Ranking minibinder variants against a bacterial thiamine-binding protein domain

Our target is a bacterial thiamine-binding protein domain-containing protein, with this sequence: MMALVEVTVMPLGTQSTSLSRFVAGCLEILQQAEDIQFQLTPMGTVIEGDLNRVLELVRRMHEQPFLAGASRVNTSIRIDDRRDKQGTMAGKMAAVEEKLTKPGGTD

Our starting design is a helical minibinder of 63 residues: SDDERRFSPRQLYLAFAGVGGPMARIAREALRRLGLDPRDSELLTRAEVREFVRVARELEAAQ

This is the structural model for those sequences.
Amino acid sequence: MMALVEVTVMPLGTQSTSLSRFVAGCLEILQQAEDIQFQLTPMGTVIEGDLNRVLELVRRMHEQPFLAGASRVNTSIRIDDRRDKQGTMAGKMAAVEEKLTKPGGTD
Amino acid sequence: SDDERRFSPRQLYLAFAGVGGPMARIAREALRRLGLDPRDSELLTRAEVREFVRVARELEAAQ
Repeated sequence: MMALVEVTVMPLGTQSTSLSRFVAGCLEILQQAEDIQFQLTPMGTVIEGDLNRVLELVRRMHEQPFLAGASRVNTSIRIDDRRDKQGTMAGKMAAVEEKLTKPGGTD
Repeated sequence: SDDERRFSPRQLYLAFAGVGGPMARIAREALRRLGLDPRDSELLTRAEVREFVRVARELEAAQ
């Protein structure tokens, strides 16, 4: 189940916060994440993958400013979860099988 | 794998700049010290990203 998630993590009241530590922690989480795709953009991080996996990663990213000394974090999350194309993977497999199967051939 | 390359200098700069404060300047200087251009989209090794982070943290601490 694949979803597109936009996330922005913003520490607030950061006079004693190591901002570089916060960003480095988030980069490490993304670097080590498997089974997801992501892109850093000027407006935040776009993550694509299994929704449960992505939300778990976002939760860990949300914690990074606290570990770096922040006492308040505002995290914005936008989820685009489209499920109106049943069997998208099955459809792709069927199309491949159809191309390989001649009339009267095997399934 | 160890060959996984996931961040470019441009992406590292954007991640830091998006935070605000002195972070855009810190990222630019850290990249400069490593001979990297913040407009470069070629992906870096994990070791190169780690070194960028080390330099950026050193620069922040020096402020």

The site centres on a target helix running from about Leu19 to Gln31. A loop carrying Ser18 leads into it, and alongside lie two strands, with Phe38 and Leu40 on one and a turn at Pro42 between them. Every structure and binding effect we will discuss is computed, with nothing measured. Each variant is built on the current lead and compared with it, beginning with the starting design.

We begin with R6E. The binder's Arg6 sits in a loop, where it hydrogen-bonds to the backbone of target Leu30 and Ala33 and rests against Gln31 and Phe38. The predicted consequence for complex formation is a loss. The variant cannot be placed reliably on the target, but we can infer a cause: glutamate is shorter, and cannot donate hydrogen bonds to backbone carbonyls as arginine does.

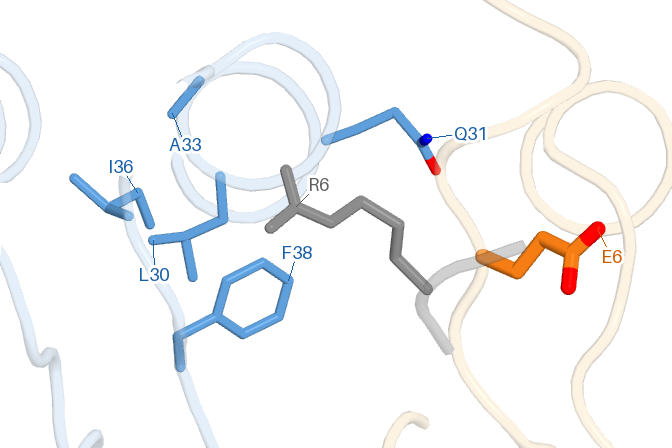
R6E, laid onto the earlier design's pose, with the old side chain gray, the new one orange, and target residues including Leu30, Gln31, Ala33 and Phe38 blue. Only one of the repeated predictions is pictured each time, with dashes for its possible hydrogen bonds; some don't hold up in repeat predictions, and the text doesn't count them.

Now take E60H, in the binder's third helix. Glu60 hydrogen-bonds to the side chains of target Ser18 and Ser20 and to the backbone of Leu19 and Ser20. Predicted affinity decreases sharply, and no dependable bound arrangement emerges. The start of a helix exposes backbone NH groups that welcome a negative charge, and histidine is probably a poor substitute for that carboxylate cap.

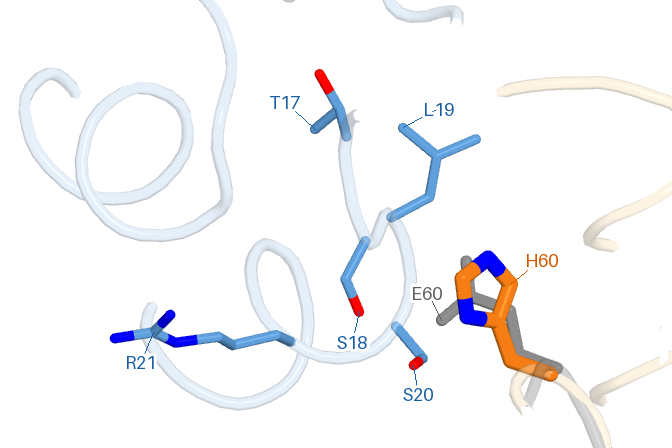
E60H, laid onto the earlier design's pose, near target Ser18, Leu19 and Ser20.

E60Y replaces the same glutamate, with its bonds to the target's serines and backbone, by tyrosine. In terms of modelled binding, this is a long step backward. The docking is again uncertain. Tyrosine can hydrogen-bond, but one neutral hydroxyl on a bulky ring seems unable to reproduce the network.

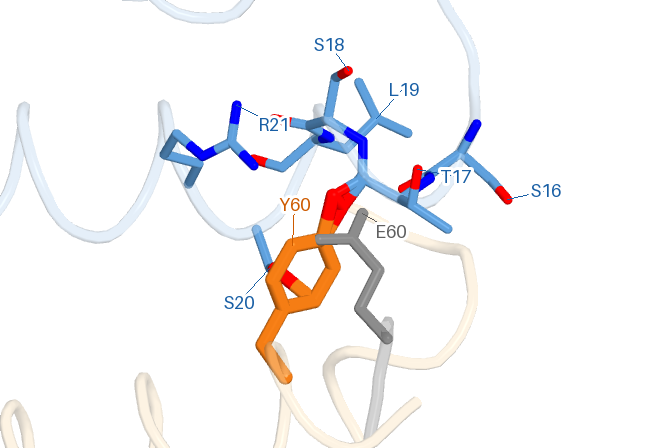
E60Y beside the target stretch from Ser16 to Arg21.

With F7N we return to the binder's opening loop, where Phe7 nestles among target Leu27, Gln31, Phe38 and Leu40. The computed result is a loss for complex formation. We have no trustworthy geometry for the variant, though a small polar asparagine would presumably leave this mostly hydrophobic patch poorly covered.

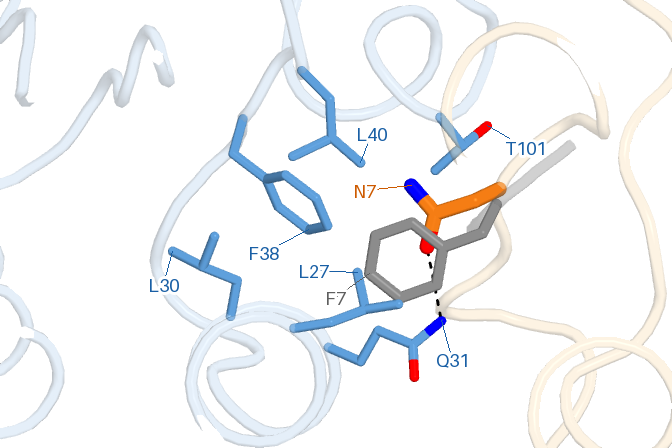
F7N with target Leu27, Gln31, Phe38 and Leu40.

G18Q adds a side chain in the binder's first helix, where Gly18 only grazes target Met10. Predicted affinity increases greatly, and this variant becomes the current lead. Gln18 reaches toward target Leu40, Thr41, Pro42, Gly44 and Thr45, but contacts this light hardly explain so large a gain. Glutamine may fill spare room by the turn, and it may also steady the binder's helix, since glycine is a poor helix former.

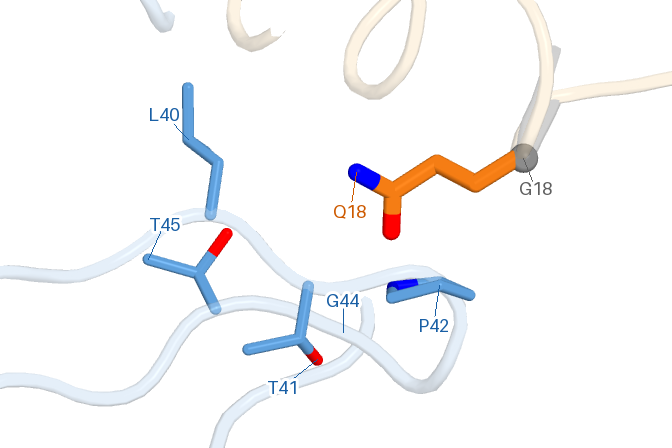
G18Q with target Leu40, Thr41, Pro42, Gly44 and Thr45.

Carrying Gln18 forward, we come to F16M. Phe16, also in the first helix, lies against target Ser20 and Val23. For predicted binding, the edit is a major setback. Met16 keeps the Val23 contact but loses Ser20, which the binder's Arg57 now touches. A flexible methionine probably cannot fill this space as a broad, rigid ring does.

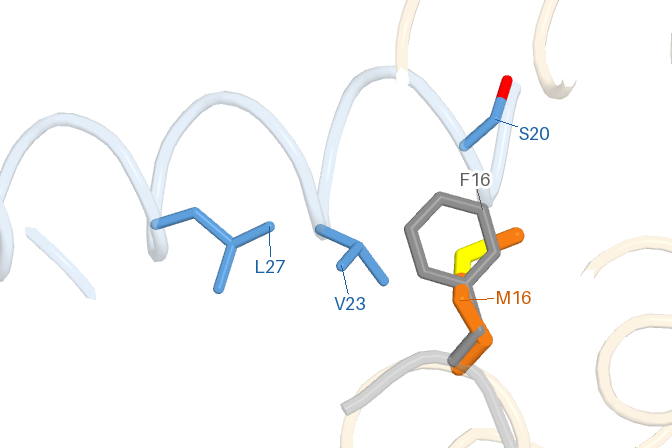
F16M facing target Ser20, Val23 and Leu27.

R6Y revisits the binder's Arg6, which in the current lead touches target Gln31 and Phe38 and bonds to the backbone of Ala33. The expected effect on the complex is a large loss, and the model cannot settle where the variant sits. Taken with the glutamate result, this suggests that arginine's reach and hydrogen-bond donors matter here.

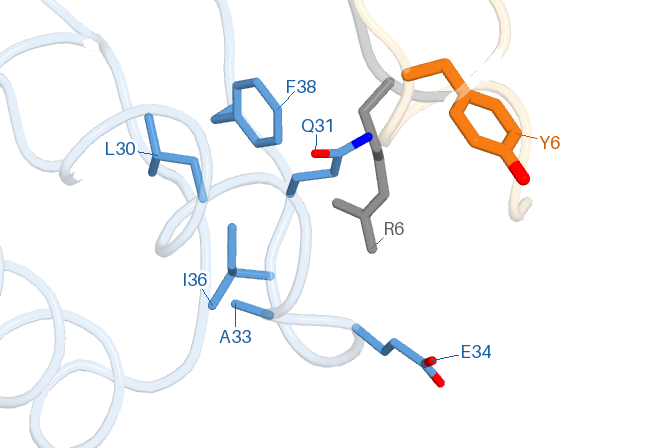
R6Y near target Gln31, Ala33, Glu34 and Phe38.

A56Y changes an alanine in the binder's third helix that has no lasting contact with the target. Computed affinity falls far below that of the current lead. With no reliable structure, the contacts offer no explanation. Perhaps the large ring crowds the approach to the target or disturbs the binder's own packing.

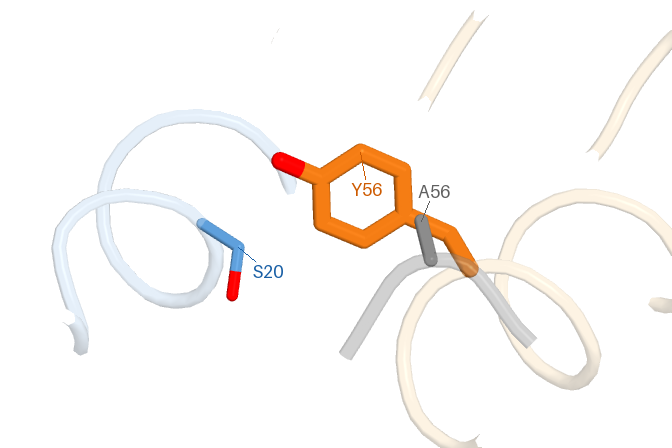
A56Y alongside target Ser20.

Next is L14T, in the first helix, where the binder's Leu14 leans on target Pro42. In binding terms, the prediction is a large step backward. Yet Thr14 touches target Leu40, Thr41 and Pro42, and binder Gln18 gains contact with Gly44 and a bond to the Thr41 backbone. Elsewhere, binder Glu4 loses its backbone bond to target Gln31, and binder Asp2 approaches the like-charged target Glu34. Threonine probably buries less hydrophobic surface and suits a helix less well, however many neighbours it touches.

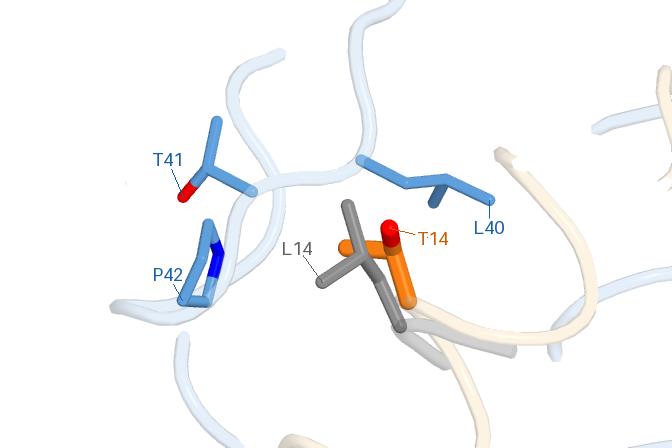
L14T against target Leu40, Thr41 and Pro42.

One position along, A15W replaces an alanine that just brushes target Val23, Leu27 and Leu40. The modelled consequence is a heavy loss for complex formation, with no well-defined binding mode. The likely reading is that Ala15 faces a gap too shallow for tryptophan, even though the surroundings are hydrophobic.

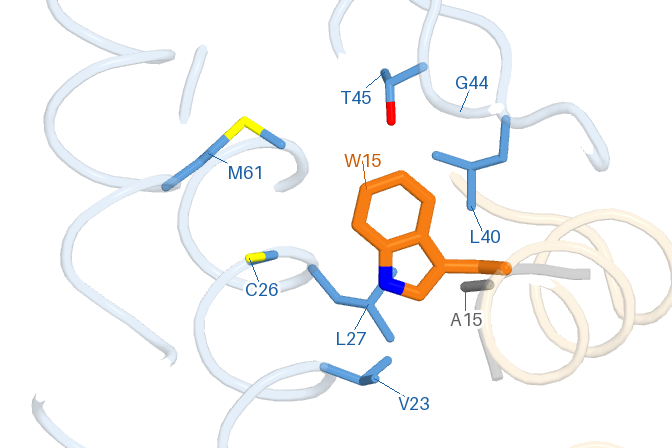
A15W among target residues including Val23, Leu27 and Leu40.

E4N alters the opening loop, where binder Glu4 makes a backbone hydrogen bond with target Gln31. Affinity is predicted to decrease. Asn4 retains that bond, so the contacts do not account for the difference.

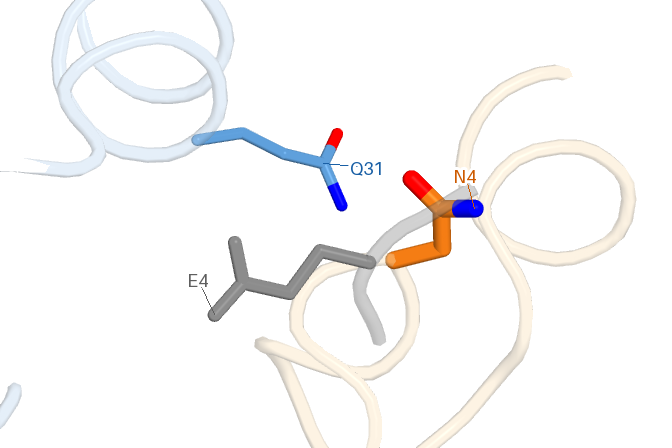
E4N next to target Gln31.

R57E reverses a charge in the third helix, where the binder's Arg57 lies against the target's Arg21. In terms of predicted binding, it is an improvement, and the current lead now carries G18Q/R57E. Glu57 forms a salt bridge with Arg21, so repulsion has plausibly become attraction. Meanwhile, binder Gln18 bonds to the backbone of target Thr41 and meets Gly44. Binder Glu60 gains contact with target Leu19, while giving up its bond to Ser18 and its packing against Ser20.

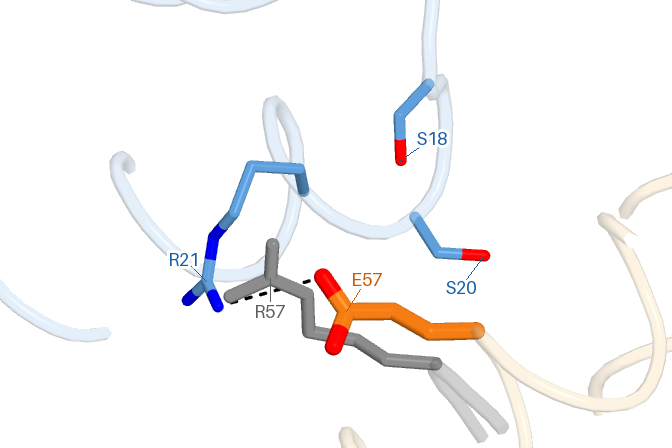
R57E with target Ser18, Ser20 and Arg21.

A turn earlier in that helix, V53Q replaces a valine resting on target Ala24. The calculation gives a large loss for complex formation. Gln53 still touches Ala24 and even bonds to the backbone of target Ser20. The binder's opening loop also shifts, with Ser1, Glu4 and Arg6 losing contacts to target Gln31 as Arg5 gains one. The new bond may not repay the cost of burying a polar amide.

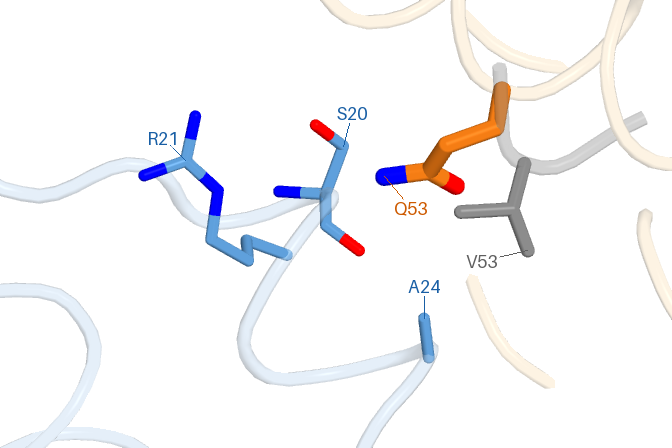
V53Q opposite target Ser20, Arg21 and Ala24.

L14R returns to the binder's Leu14, which now covers target Thr41 and Pro42. Relative to the current lead, expected affinity drops steeply. Arg14 keeps only Pro42, and the opening loop rearranges, bringing binder Arg5 to target Gln31 and the backbone of Ala33 and Ile36. Since both threonine and arginine fare poorly, this position appears to want a hydrophobic side chain.

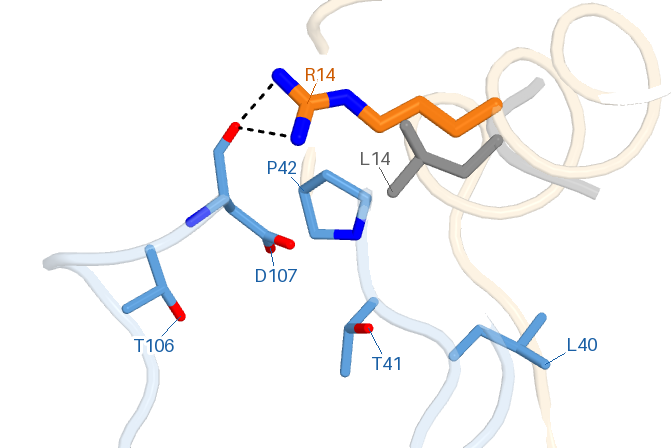
L14R with target Leu40, Thr41, Pro42, Thr106 and Asp107.

Consider R46Q. In the binder's third helix, Arg46 forms a salt bridge with target Glu28 and touches Gln31. For modelled binding, this is neither a gain nor a loss, so the current lead keeps arginine. Gln46 loses the bridge and only skims Gln31, while binder Arg5 picks up target Gln31 and Ala33 as its loop neighbours lose contacts. The bridge may contribute little, or the loop may compensate.

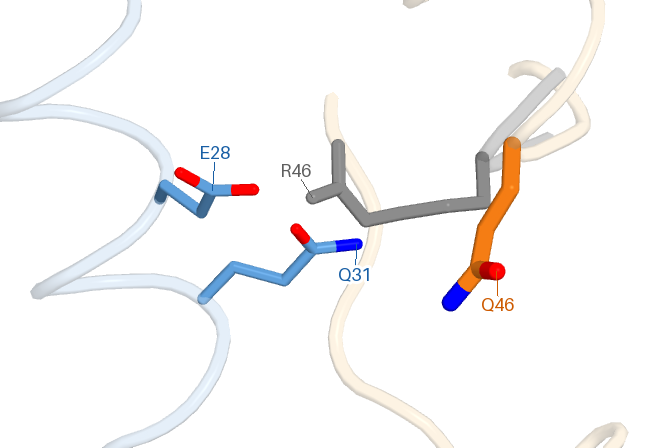
R46Q near target Glu28 and Gln31.

E60H now comes up on the G18Q/R57E background. Here binder Glu60 touches target Ser18 and Leu19, and bonds to the Ser20 side chain and the backbone of Leu19 and Ser20. The predicted effect on the complex is a large loss, and the variant's placement is unresolved. Apparently the nearby Glu57 does not relieve the binder of its need for a cap on the target helix.

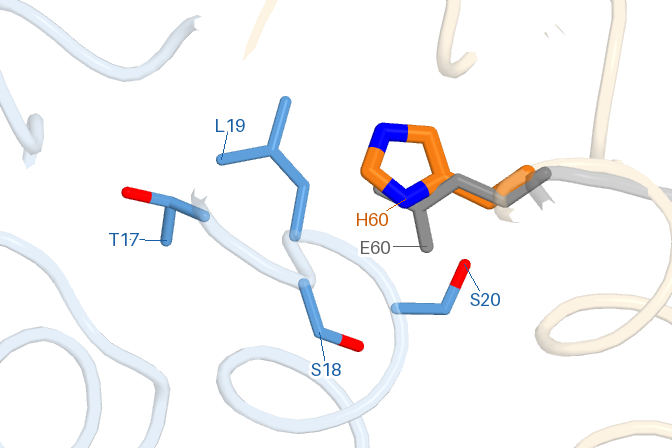
E60H beside target Thr17, Ser18, Leu19 and Ser20.

F7Y adds a hydroxyl to the binder ring that sits among target Leu27, Gln31, Phe38 and Leu40. Computed affinity increases, and the edit joins the current lead. Tyr7 preserves that packing and hydrogen-bonds to the backbone of Leu27 and Gln31. Binder Leu14, Ala15 and Gln18 gain contacts with target Leu40, Leu27 and Pro42, respectively, although binder Ser1, Glu4 and Arg6 lose hydrogen bonds. Unlike asparagine, tyrosine adds polarity while keeping the ring, which probably explains the gain.

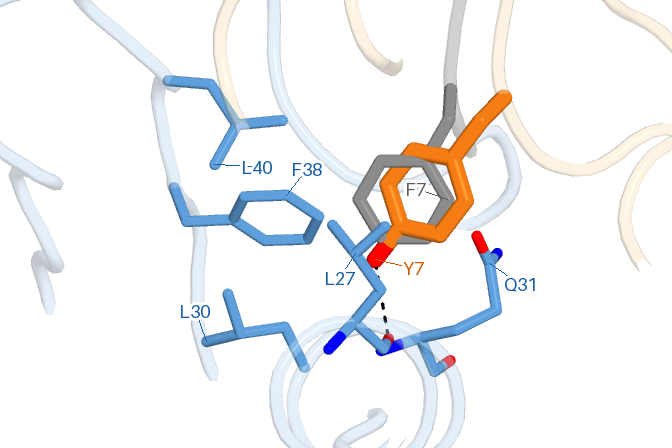
F7Y among target Leu27, Leu30, Gln31, Phe38 and Leu40.

V53F puts an aromatic ring in place of the binder valine over target Ala24. Predicted binding is about level with the current lead, so valine stays. Phe53 reaches target Val23 as well as Ala24, but binder Tyr7, Val19 and Leu43 lose touch with target Leu40, Leu19 and Pro103, respectively. These changes may cancel out. Set beside glutamine, the result suggests that nonpolar character matters more here than size.

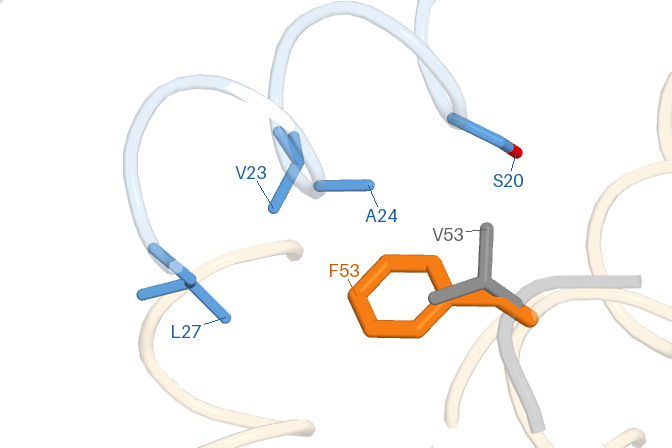
V53F facing target Ser20, Val23, Ala24 and Leu27.

The best design overall therefore carries F7Y/G18Q/R57E. It has a confidently modelled interface and is predicted to bind far better than the starting design. Here is its sequence: SDDERRYSPRQLYLAFAQVGGPMARIAREALRRLGLDPRDSELLTRAEVREFVRVAEELEAAQ

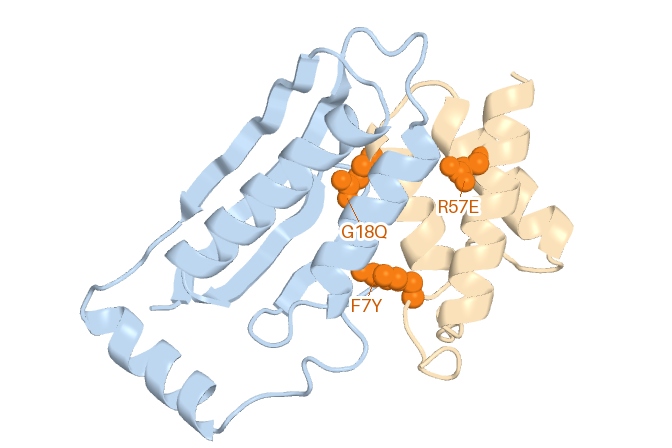
The whole final complex, with the target pale blue, the binder pale orange, and the side chains changed by F7Y/G18Q/R57E as orange spheres.

So what does this target want from a binder? At the start of its helix, the predictions favor two acidic binder residues: Glu60 to cap the backbone at target Leu19 and Ser20, and Glu57 to pair with target Arg21. At the far end, they favor an aromatic ring at binder position 7, preferably tyrosine, which covers target Leu27, Phe38 and Leu40 while bonding to the backbone. By the turn, they favor glutamine over glycine at binder position 18, which in the final model bonds to target Thr45 and the backbone of Thr41 and Gly44.

Between these anchors, the predictions favor nonpolar binder side chains: Leu14 over target Pro42, Phe16 against target Ser20 and Val23, and valine or phenylalanine at position 53 over target Ala24. Binder Arg6 and Glu4 outranked their replacements, though neither holds a steady contact in the final model, while the salt bridge from binder Arg46 looks dispensable. The predictions argue against bulky rings at binder positions 15 and 56, polar replacements at 14 and 53, losing the ring at 7 or 16, and giving up the carboxylate at 60.